Student: How can a small protein grip a helical surface where oily side chains lie right beside charged ones? Covering the first kind is favorable, but taking water away from the second is costly. The target is the cellobiose-specific IIA component of a PTS system from Bacillota.

Target sequence: MDIEEIVMSIIINSGEARAFAYEALRKVRSGDYQEAEINALLDKANDAIGQAHETQTALLHKEASGESILISILFVHAQDHLMTSISEKNLIIEMIEMTKMIHTLAGKLTKGGNDHD

Starting minibinder, 65 residues: MTREERRERLLDYIIALLKIGDYESALVVAEYFRETMGNIPVEELIRDLGKKDPEAARLYRRLVQ

A model of the two together, with the target as the first chain:
């Protein structure tokens, strides 16, 4: 892989990780989901992040072999995007748990509202 | 790799980012494309995207307006 292809792969895999994580959150928010489906989407997000890290390793190998790596705005964007995608995925996992708590609380309010006093 | 092959590959990257909803990265890569391919006007990139994926071209147009 050349340097441009490596940088673009990091960007794309980071974007895919975000997309899978947000899809998992949307499904949980809808209330119509299987736990296995959510876990599969989060696994896909983690796989995309893993692919981005493997691609970073390829870039490290090119630098270590003496290839000059020009730091560009695109390169900086790729690194930022990977790190922010990891952070967003971790926050989305917490938001999923909060959404489940909201569903539980909403169920309690409905049952409490059936009091005939 | 030829300039044309590289050009087509960059267009494919922009399309991929647009279709997964990563609009920030799509705009960054689109700006990179326009600069590296000779100061391409926005309308020319819209046409080039449209040849490959009309929906991607519509998304990009909305993002730059």
């Amino acid at each position: 892989m050349d340097i441009e292809e490596i940088v673009m792969s990091i960007i794309i895999n980071s974007g895919e990780a975000r997309a899978f994580a947000y899809e998992a959150l949307r499904k949980v928010r809808s209330g119509d989901y299987q736990e296995a489906e959510i876990n599969a989407l989060l696994d896909k997000a983690n796989d995309a992040i893993g692919q981005a890290h493997e691609t970073q390793t390829a870039l490290l190998h090119k630098e270590a072999s003496g290839e000059s790596i020009l730091i560009s705005i695109l390169f900086v964007h790729a690194q930022d995007h990977l790190m922010t995608s990891i952070s967003e995925k971790n926050l989305i996992i917490e938001m999923i748990e909060m959404t489940k708590m909201i569903h539980t609380l909403a169920g309690k309010l409905t049952k409490g509202g059936n009091d005939h006093d | 790799m030829t300039r044309e092959e590289r050009r087509e590959r960059l267009l494919d990257y922009i399309i991929a980012l647009l279709k997964i909803g990563d609009y920030e990265s799509a705009l960054v890569v689109a700006e990179y494309f326009r600069e590296t391919m000779g100061n391409i006007p926005v309308e020319e990139l819209i046409r080039d995207l449209g040849k490959k994926d009309p929906e991607a071209a519509r998304l990009y147009r909305r993002l730059v307006q």

Tutor: The binder's first helix runs along the target from acidic E4 and E5, past nonpolar M8, I11 and I12, to G15 and E16. Its second helix reaches target L74, H77 and H81. All the structures and effects we discuss are computed predictions about this interface, not measurements.

Student: Each mutant builds on the best design so far. What does Y13N do in the first helix?

Tutor: It is predicted to be deleterious. Binder Y13 lies against target M8 and I12, whereas the asparagine mutant cannot be placed reliably. A short polar amide is probably a poor substitute for a ring on that oily surface, so tyrosine stays.

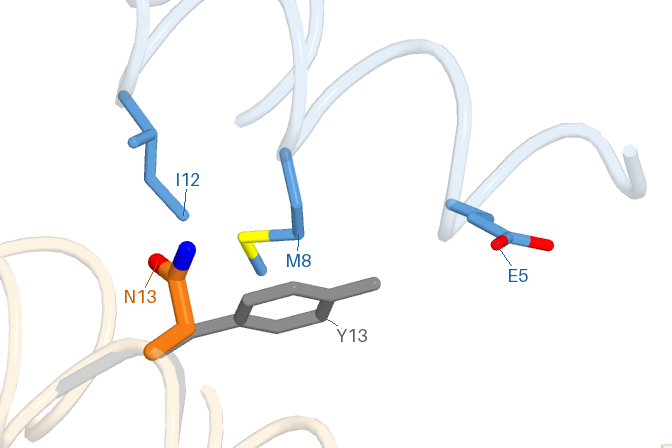
Y13N laid onto the earlier design's pose, with the old side chain gray, the new one orange, and target E5, M8 and I12 blue. Dashes in these pictures mark polar contacts in a single prediction; the text goes by what most predictions agree on, which may be fewer bonds.

Student: And A16K, a turn farther along?

Tutor: That one is predicted to be beneficial. Alanine has no consistent partner, but lysine reaches target I12 and E16 and forms a salt bridge with E16. Its hydrocarbon stem and charged tip seem suited to this boundary between oily and acidic surface. Binder S25 also gains packing against target H77. A16K is carried forward.

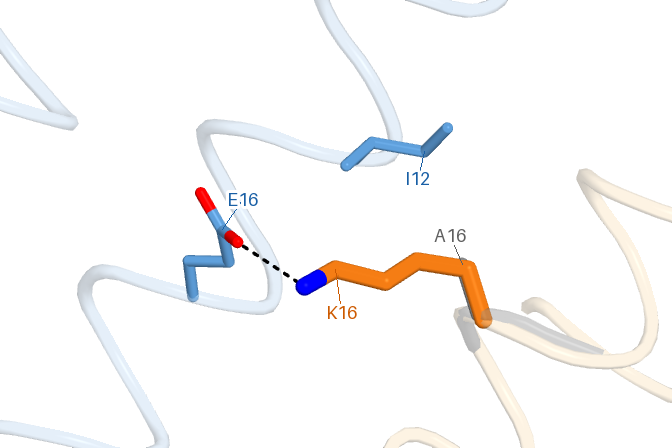
A16K with target I12 and E16.

Student: What about R6S, early in the same helix?

Tutor: R6S is predicted to be strongly deleterious. The arginine rests against target E4 and pairs with its charge, and with serine no dependable binding arrangement emerges. Serine presumably lacks both the reach and the charge for that job.

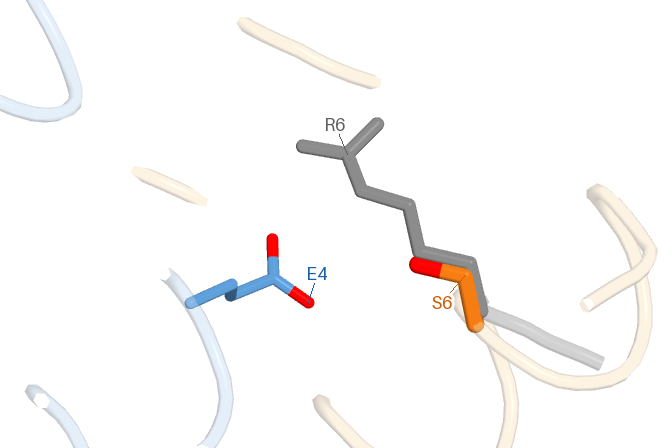
R6S with target E4.

Student: How does V28T fare in the second helix?

Tutor: The prediction is that it is deleterious. Valine and threonine both sit against target H77, so the contacts alone do not explain it. Their shapes are similar, but a hydroxyl replacing a methyl may be costly to shield from water.

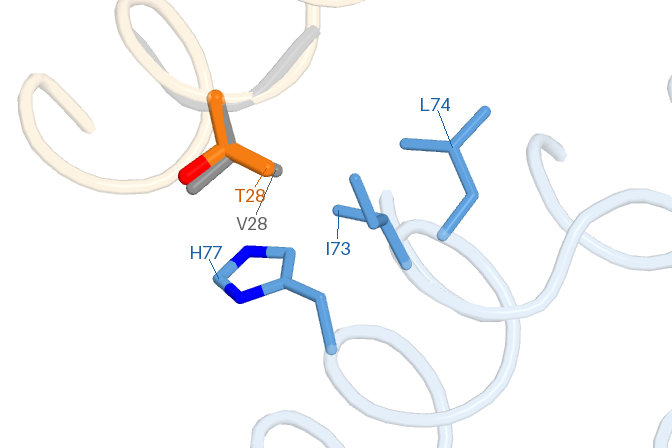
V28T with target I73, L74 and H77.

Student: What happens with Y32F?

Tutor: It too is predicted to be deleterious. Binder Y32, in the second helix, touches target L74 and E4 and hydrogen-bonds to E4. Phenylalanine retains only L74. Since the two differ by just a hydroxyl, that hydrogen bond appears worth keeping.

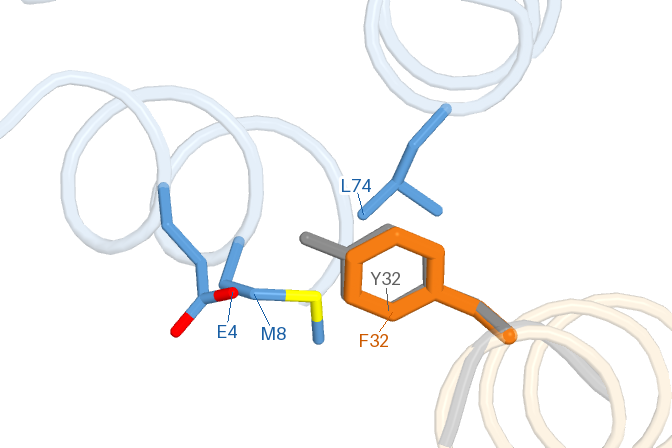
Y32F with target E4, M8 and L74.

Student: Back in the first helix, what about L17M?

Tutor: A strongly deleterious effect is predicted. Leucine nestles against target I11 and I12, while the methionine mutant has no trustworthy placement. Both residues are hydrophobic, which suggests that leucine's branched shape matters here.

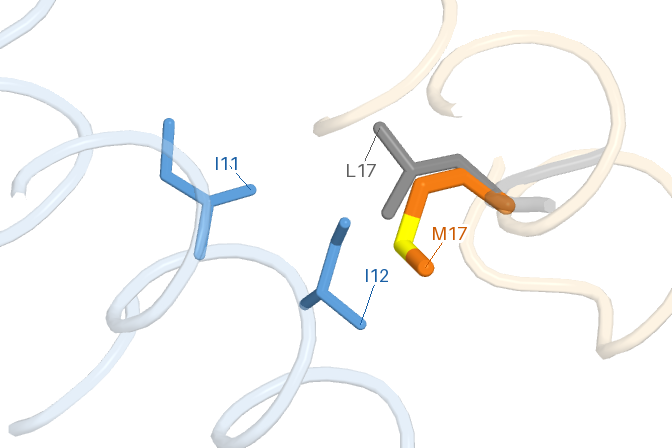
L17M laid onto the earlier design's pose, beside target I11 and I12.

Student: Suppose M1P and Y13W come together?

Tutor: The pair is predicted to be beneficial. At the binder's N-terminus, proline only grazes target D2, as methionine does. Tryptophan keeps tyrosine's contacts with target M8 and I12 and extends to E4 and E5. Its broader ring is a plausible reason, but neither mutation is tested alone. Both join A16K in the best design so far.

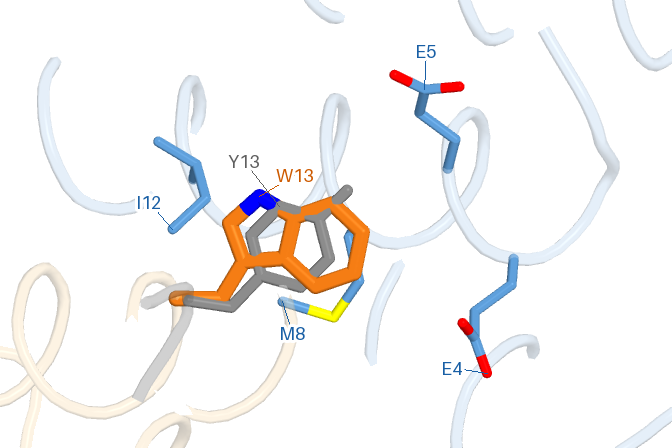
Y13W with target E4, E5, M8 and I12.

Student: And L17N with I20N?

Tutor: Together they are predicted to be deleterious. In the first helix, binder L17 covers target I11 and I12, and binder I20 covers target G15 and E16. The asparagines merely brush the surface, and binder K16 loses its packing against target E16. Polar amides probably seal this stretch poorly, though the blame cannot be divided between them.

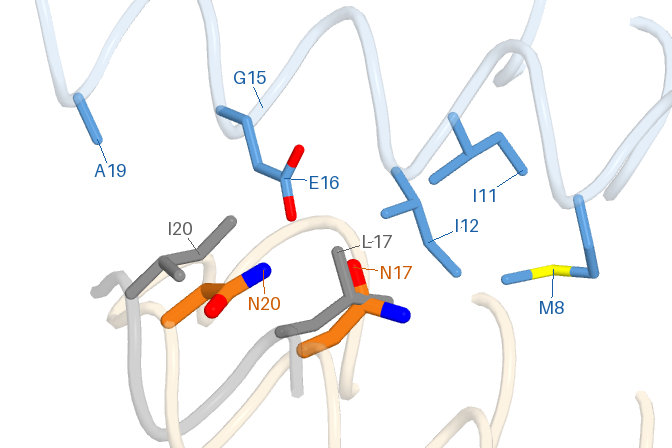
L17N and I20N with target M8, I11, I12, G15, E16 and A19.

Student: What does V29M do in the second helix?

Tutor: It is predicted to be strongly deleterious. Valine contacts target M8, and methionine adds target L74, while binder R9 gains packing against target E5. However, binder D22 and E24 lose their salt bridges to target R18. The longer side chain may shift how the binder sits, so extra contact need not mean a better fit.

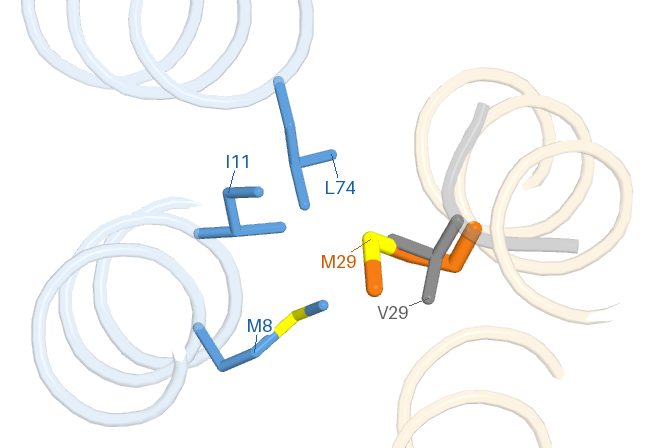
V29M with target M8, I11 and L74.

Student: What about reversing a charge in that helix with E24R?

Tutor: The reversal is predicted to be neutral, and E24 stays. The glutamate's salt bridge to target R18 disappears, as does that of binder D22, and arginine finds no lasting partner. Pairing with R18 therefore looks dispensable, and its loss probably does not explain V29M by itself.

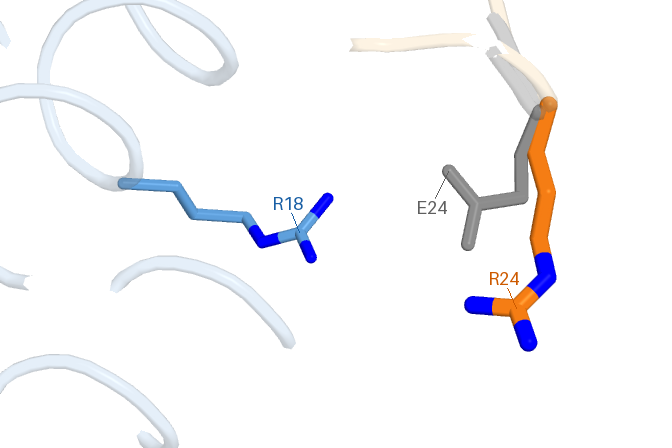
E24R with target R18.

Student: How does L17Y compare with the best design so far?

Tutor: Tyrosine there is predicted to be strongly deleterious. It still meets target I11 and I12, but binder W13 and K16 lose contact with target I12, and binder R6 loses its packing against target E4. The bulky ring may prop its neighbors away from the surface.

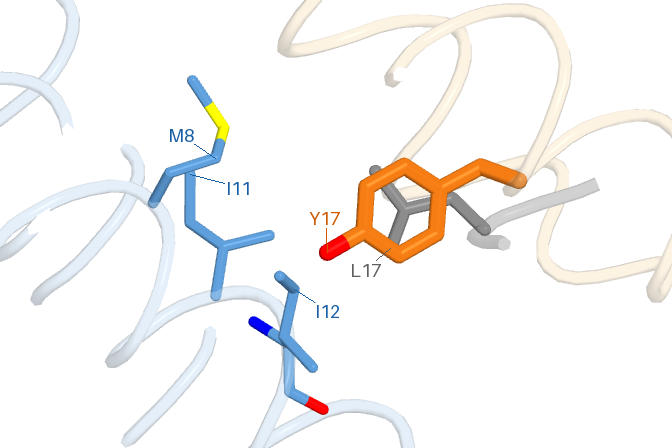
L17Y with target M8, I11 and I12.

Student: And P1Y, at the N-terminus?

Tutor: This mutant is also predicted to be strongly deleterious. Either residue only skims target D2, and binder R9 even gains packing against target E5. The contacts do not account for so large an effect. Proline remains.

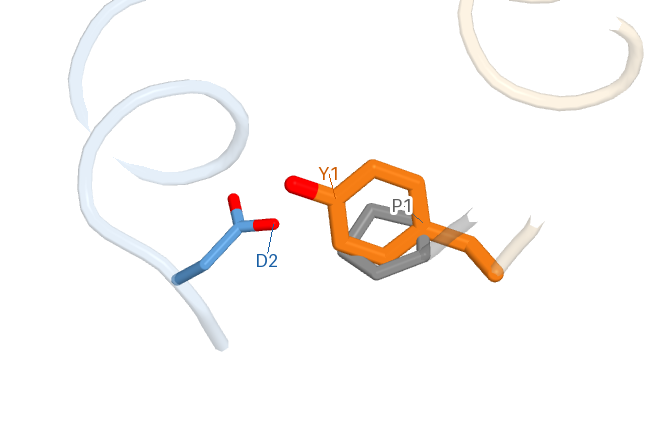
P1Y with target D2.

Student: What happens with R9Y in the first helix?

Tutor: The predicted effect is strongly deleterious. Binder R9 forms salt bridges with target D2, E4 and E5, and with tyrosine the binder's position becomes uncertain. An uncharged ring presumably cannot offset that cluster of negative charge.

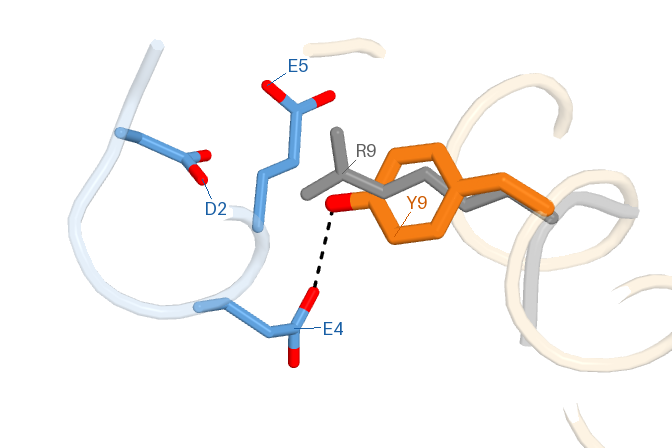
R9Y with target D2, E4 and E5.

Student: What if R9F is combined with V28S?

Tutor: That combination is predicted to be strongly deleterious, with no reliable model of the complex. It removes both the arginine facing target D2, E4 and E5 and the valine against target H77. Substitutions at each position have already fared poorly, so either could contribute.

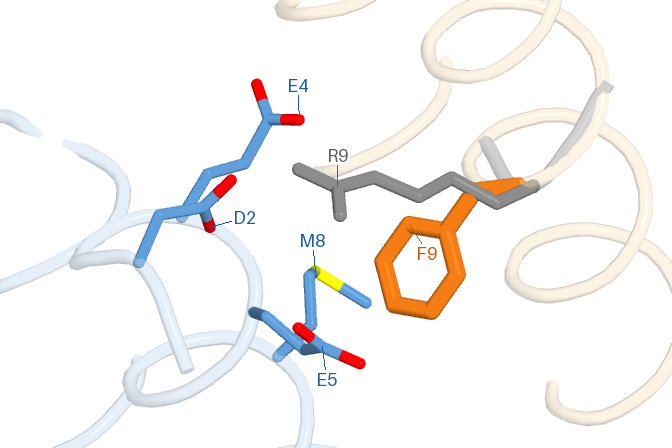
R9F laid onto the earlier design's pose, beside target D2, E4, E5 and M8.

Student: How about L10F, next door in the first helix?

Tutor: L10F is predicted to be beneficial. In the best design so far, leucine hardly reaches target E4, whereas phenylalanine lies against it, perhaps covering the glutamate's hydrocarbon stem. Binder R9 gains packing against target E5, while binder R6 and Y32 give up packing against E4 but keep their polar bonds to it. L10F is carried forward.

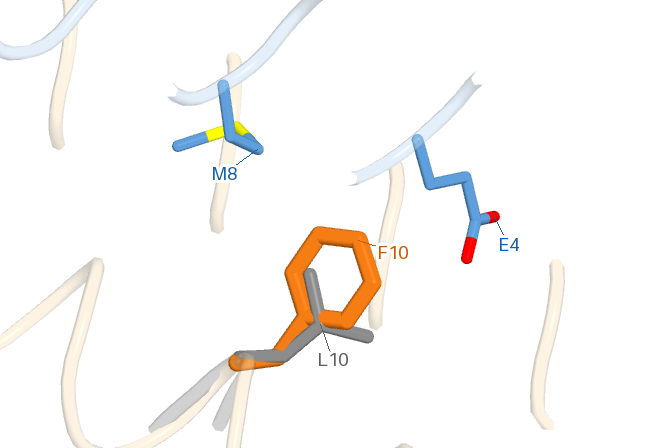
L10F with target E4 and M8.

Student: What do R6G and E24K do together?

Tutor: They are predicted to be deleterious. The salt bridges from binder R6 to target E4 and from binder E24 to target R18 vanish without replacement, and binder R9 loses its packing against target E5. Given the neutral result for E24R, R6G is the likelier cause, especially as glycine tends to destabilize helices, but this mutant does not isolate it.

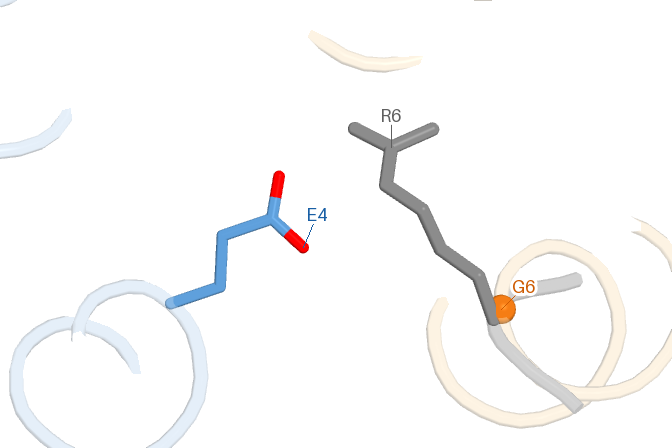
R6G with target E4.

Student: And W13I?

Tutor: Isoleucine is predicted to be strongly deleterious. Tryptophan now rests on target E5 and M8, while isoleucine contacts M8 and I12. Binder V29 picks up target I11, but binder R9 loses its salt bridge to target D2. A broad ring may span the oily and acidic patches in a way that a compact hydrophobe cannot.

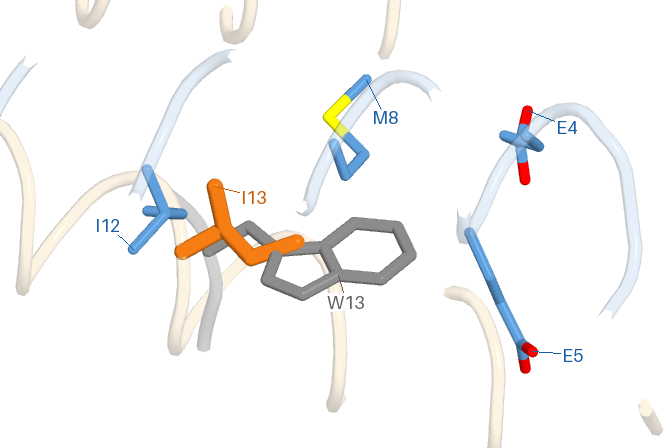
W13I with target E4, E5, M8 and I12.

Student: What does R9Y do now that the binder has F10?

Tutor: Again it is predicted to be deleterious, though less severely. The salt bridges to target D2, E4 and E5 give way to a glancing touch on E5. Binder Y32 regains packing against target E4, which apparently does not make up for the missing charge.

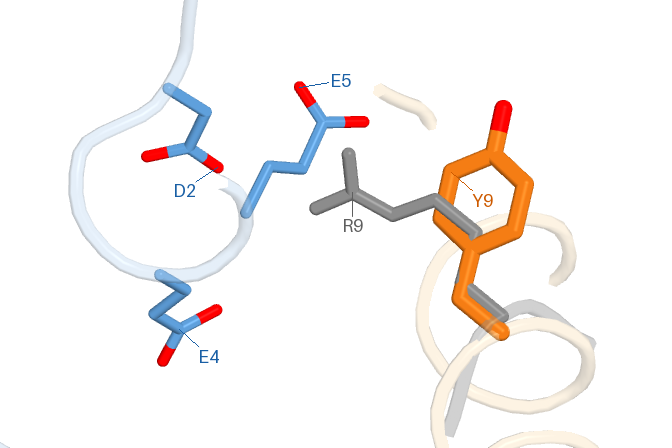
R9Y with target D2, E4 and E5.

Student: What about F10M together with L17S?

Tutor: This pair is predicted to be deleterious. Methionine keeps phenylalanine's contact with target E4, but serine abandons target I11 and scarcely reaches I12. Binder R6 gains packing against target E4, while binder R9 loses it against target E5. Uncovering the isoleucines is a likely cost, although F10M may share the responsibility.

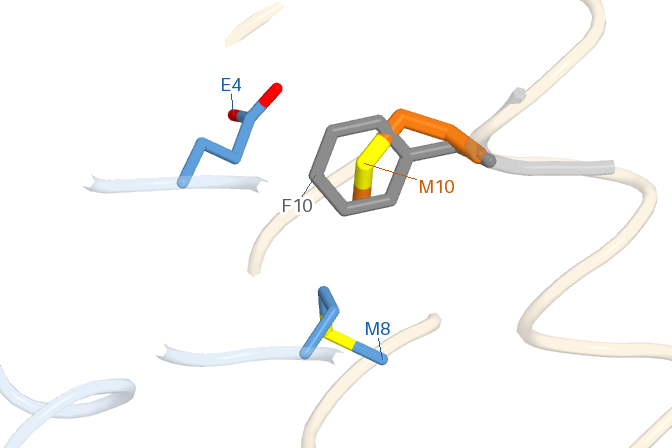
F10M with target E4 and M8.

Student: Which design comes out best overall?

Tutor: The one carrying M1P, L10F, Y13W and A16K. It is predicted to be far better than the start, and its interface is modelled with confidence.

Its sequence: PTREERRERFLDWIIKLLKIGDYESALVVAEYFRETMGNIPVEELIRDLGKKDPEAARLYRRLVQ

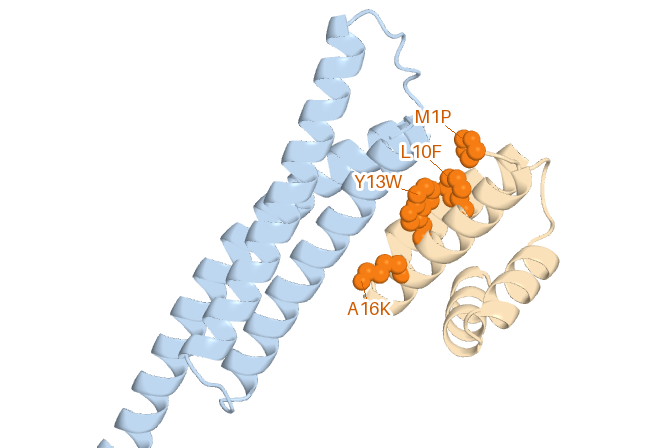
The whole final complex, with the target pale blue, the binder pale orange, and the side chains that differ from the start as orange spheres.

Student: So what does this target want from a binder?

Tutor: The predictions favor positive charge facing the target's acids: binder R6 at target E4, binder R9 at target D2, E4 and E5, and binder K16 at target E16. They favor aromatic rings at binder positions 10 and 13, with phenylalanine against target E4 and tryptophan across target E5 and M8. Over target I11 and I12, the preference is for leucine at binder position 17, with binder I20 covering target G15 and E16 beside it.

In the binder's second helix, they favor valines at 28 and 29, against target H77 and M8 respectively, and a tyrosine at 32 whose hydroxyl reaches target E4. Binder D22 and S25 hydrogen-bond to the target's histidines, though no mutant tests them, and binder position 24 tolerates arginine.

The changes to avoid, by these predictions, are removing the arginines at 6 and 9, putting small polar groups over the oily patch, replacing binder L17 or V29 with longer or bulkier side chains and, for unclear reasons, placing tyrosine at position 1.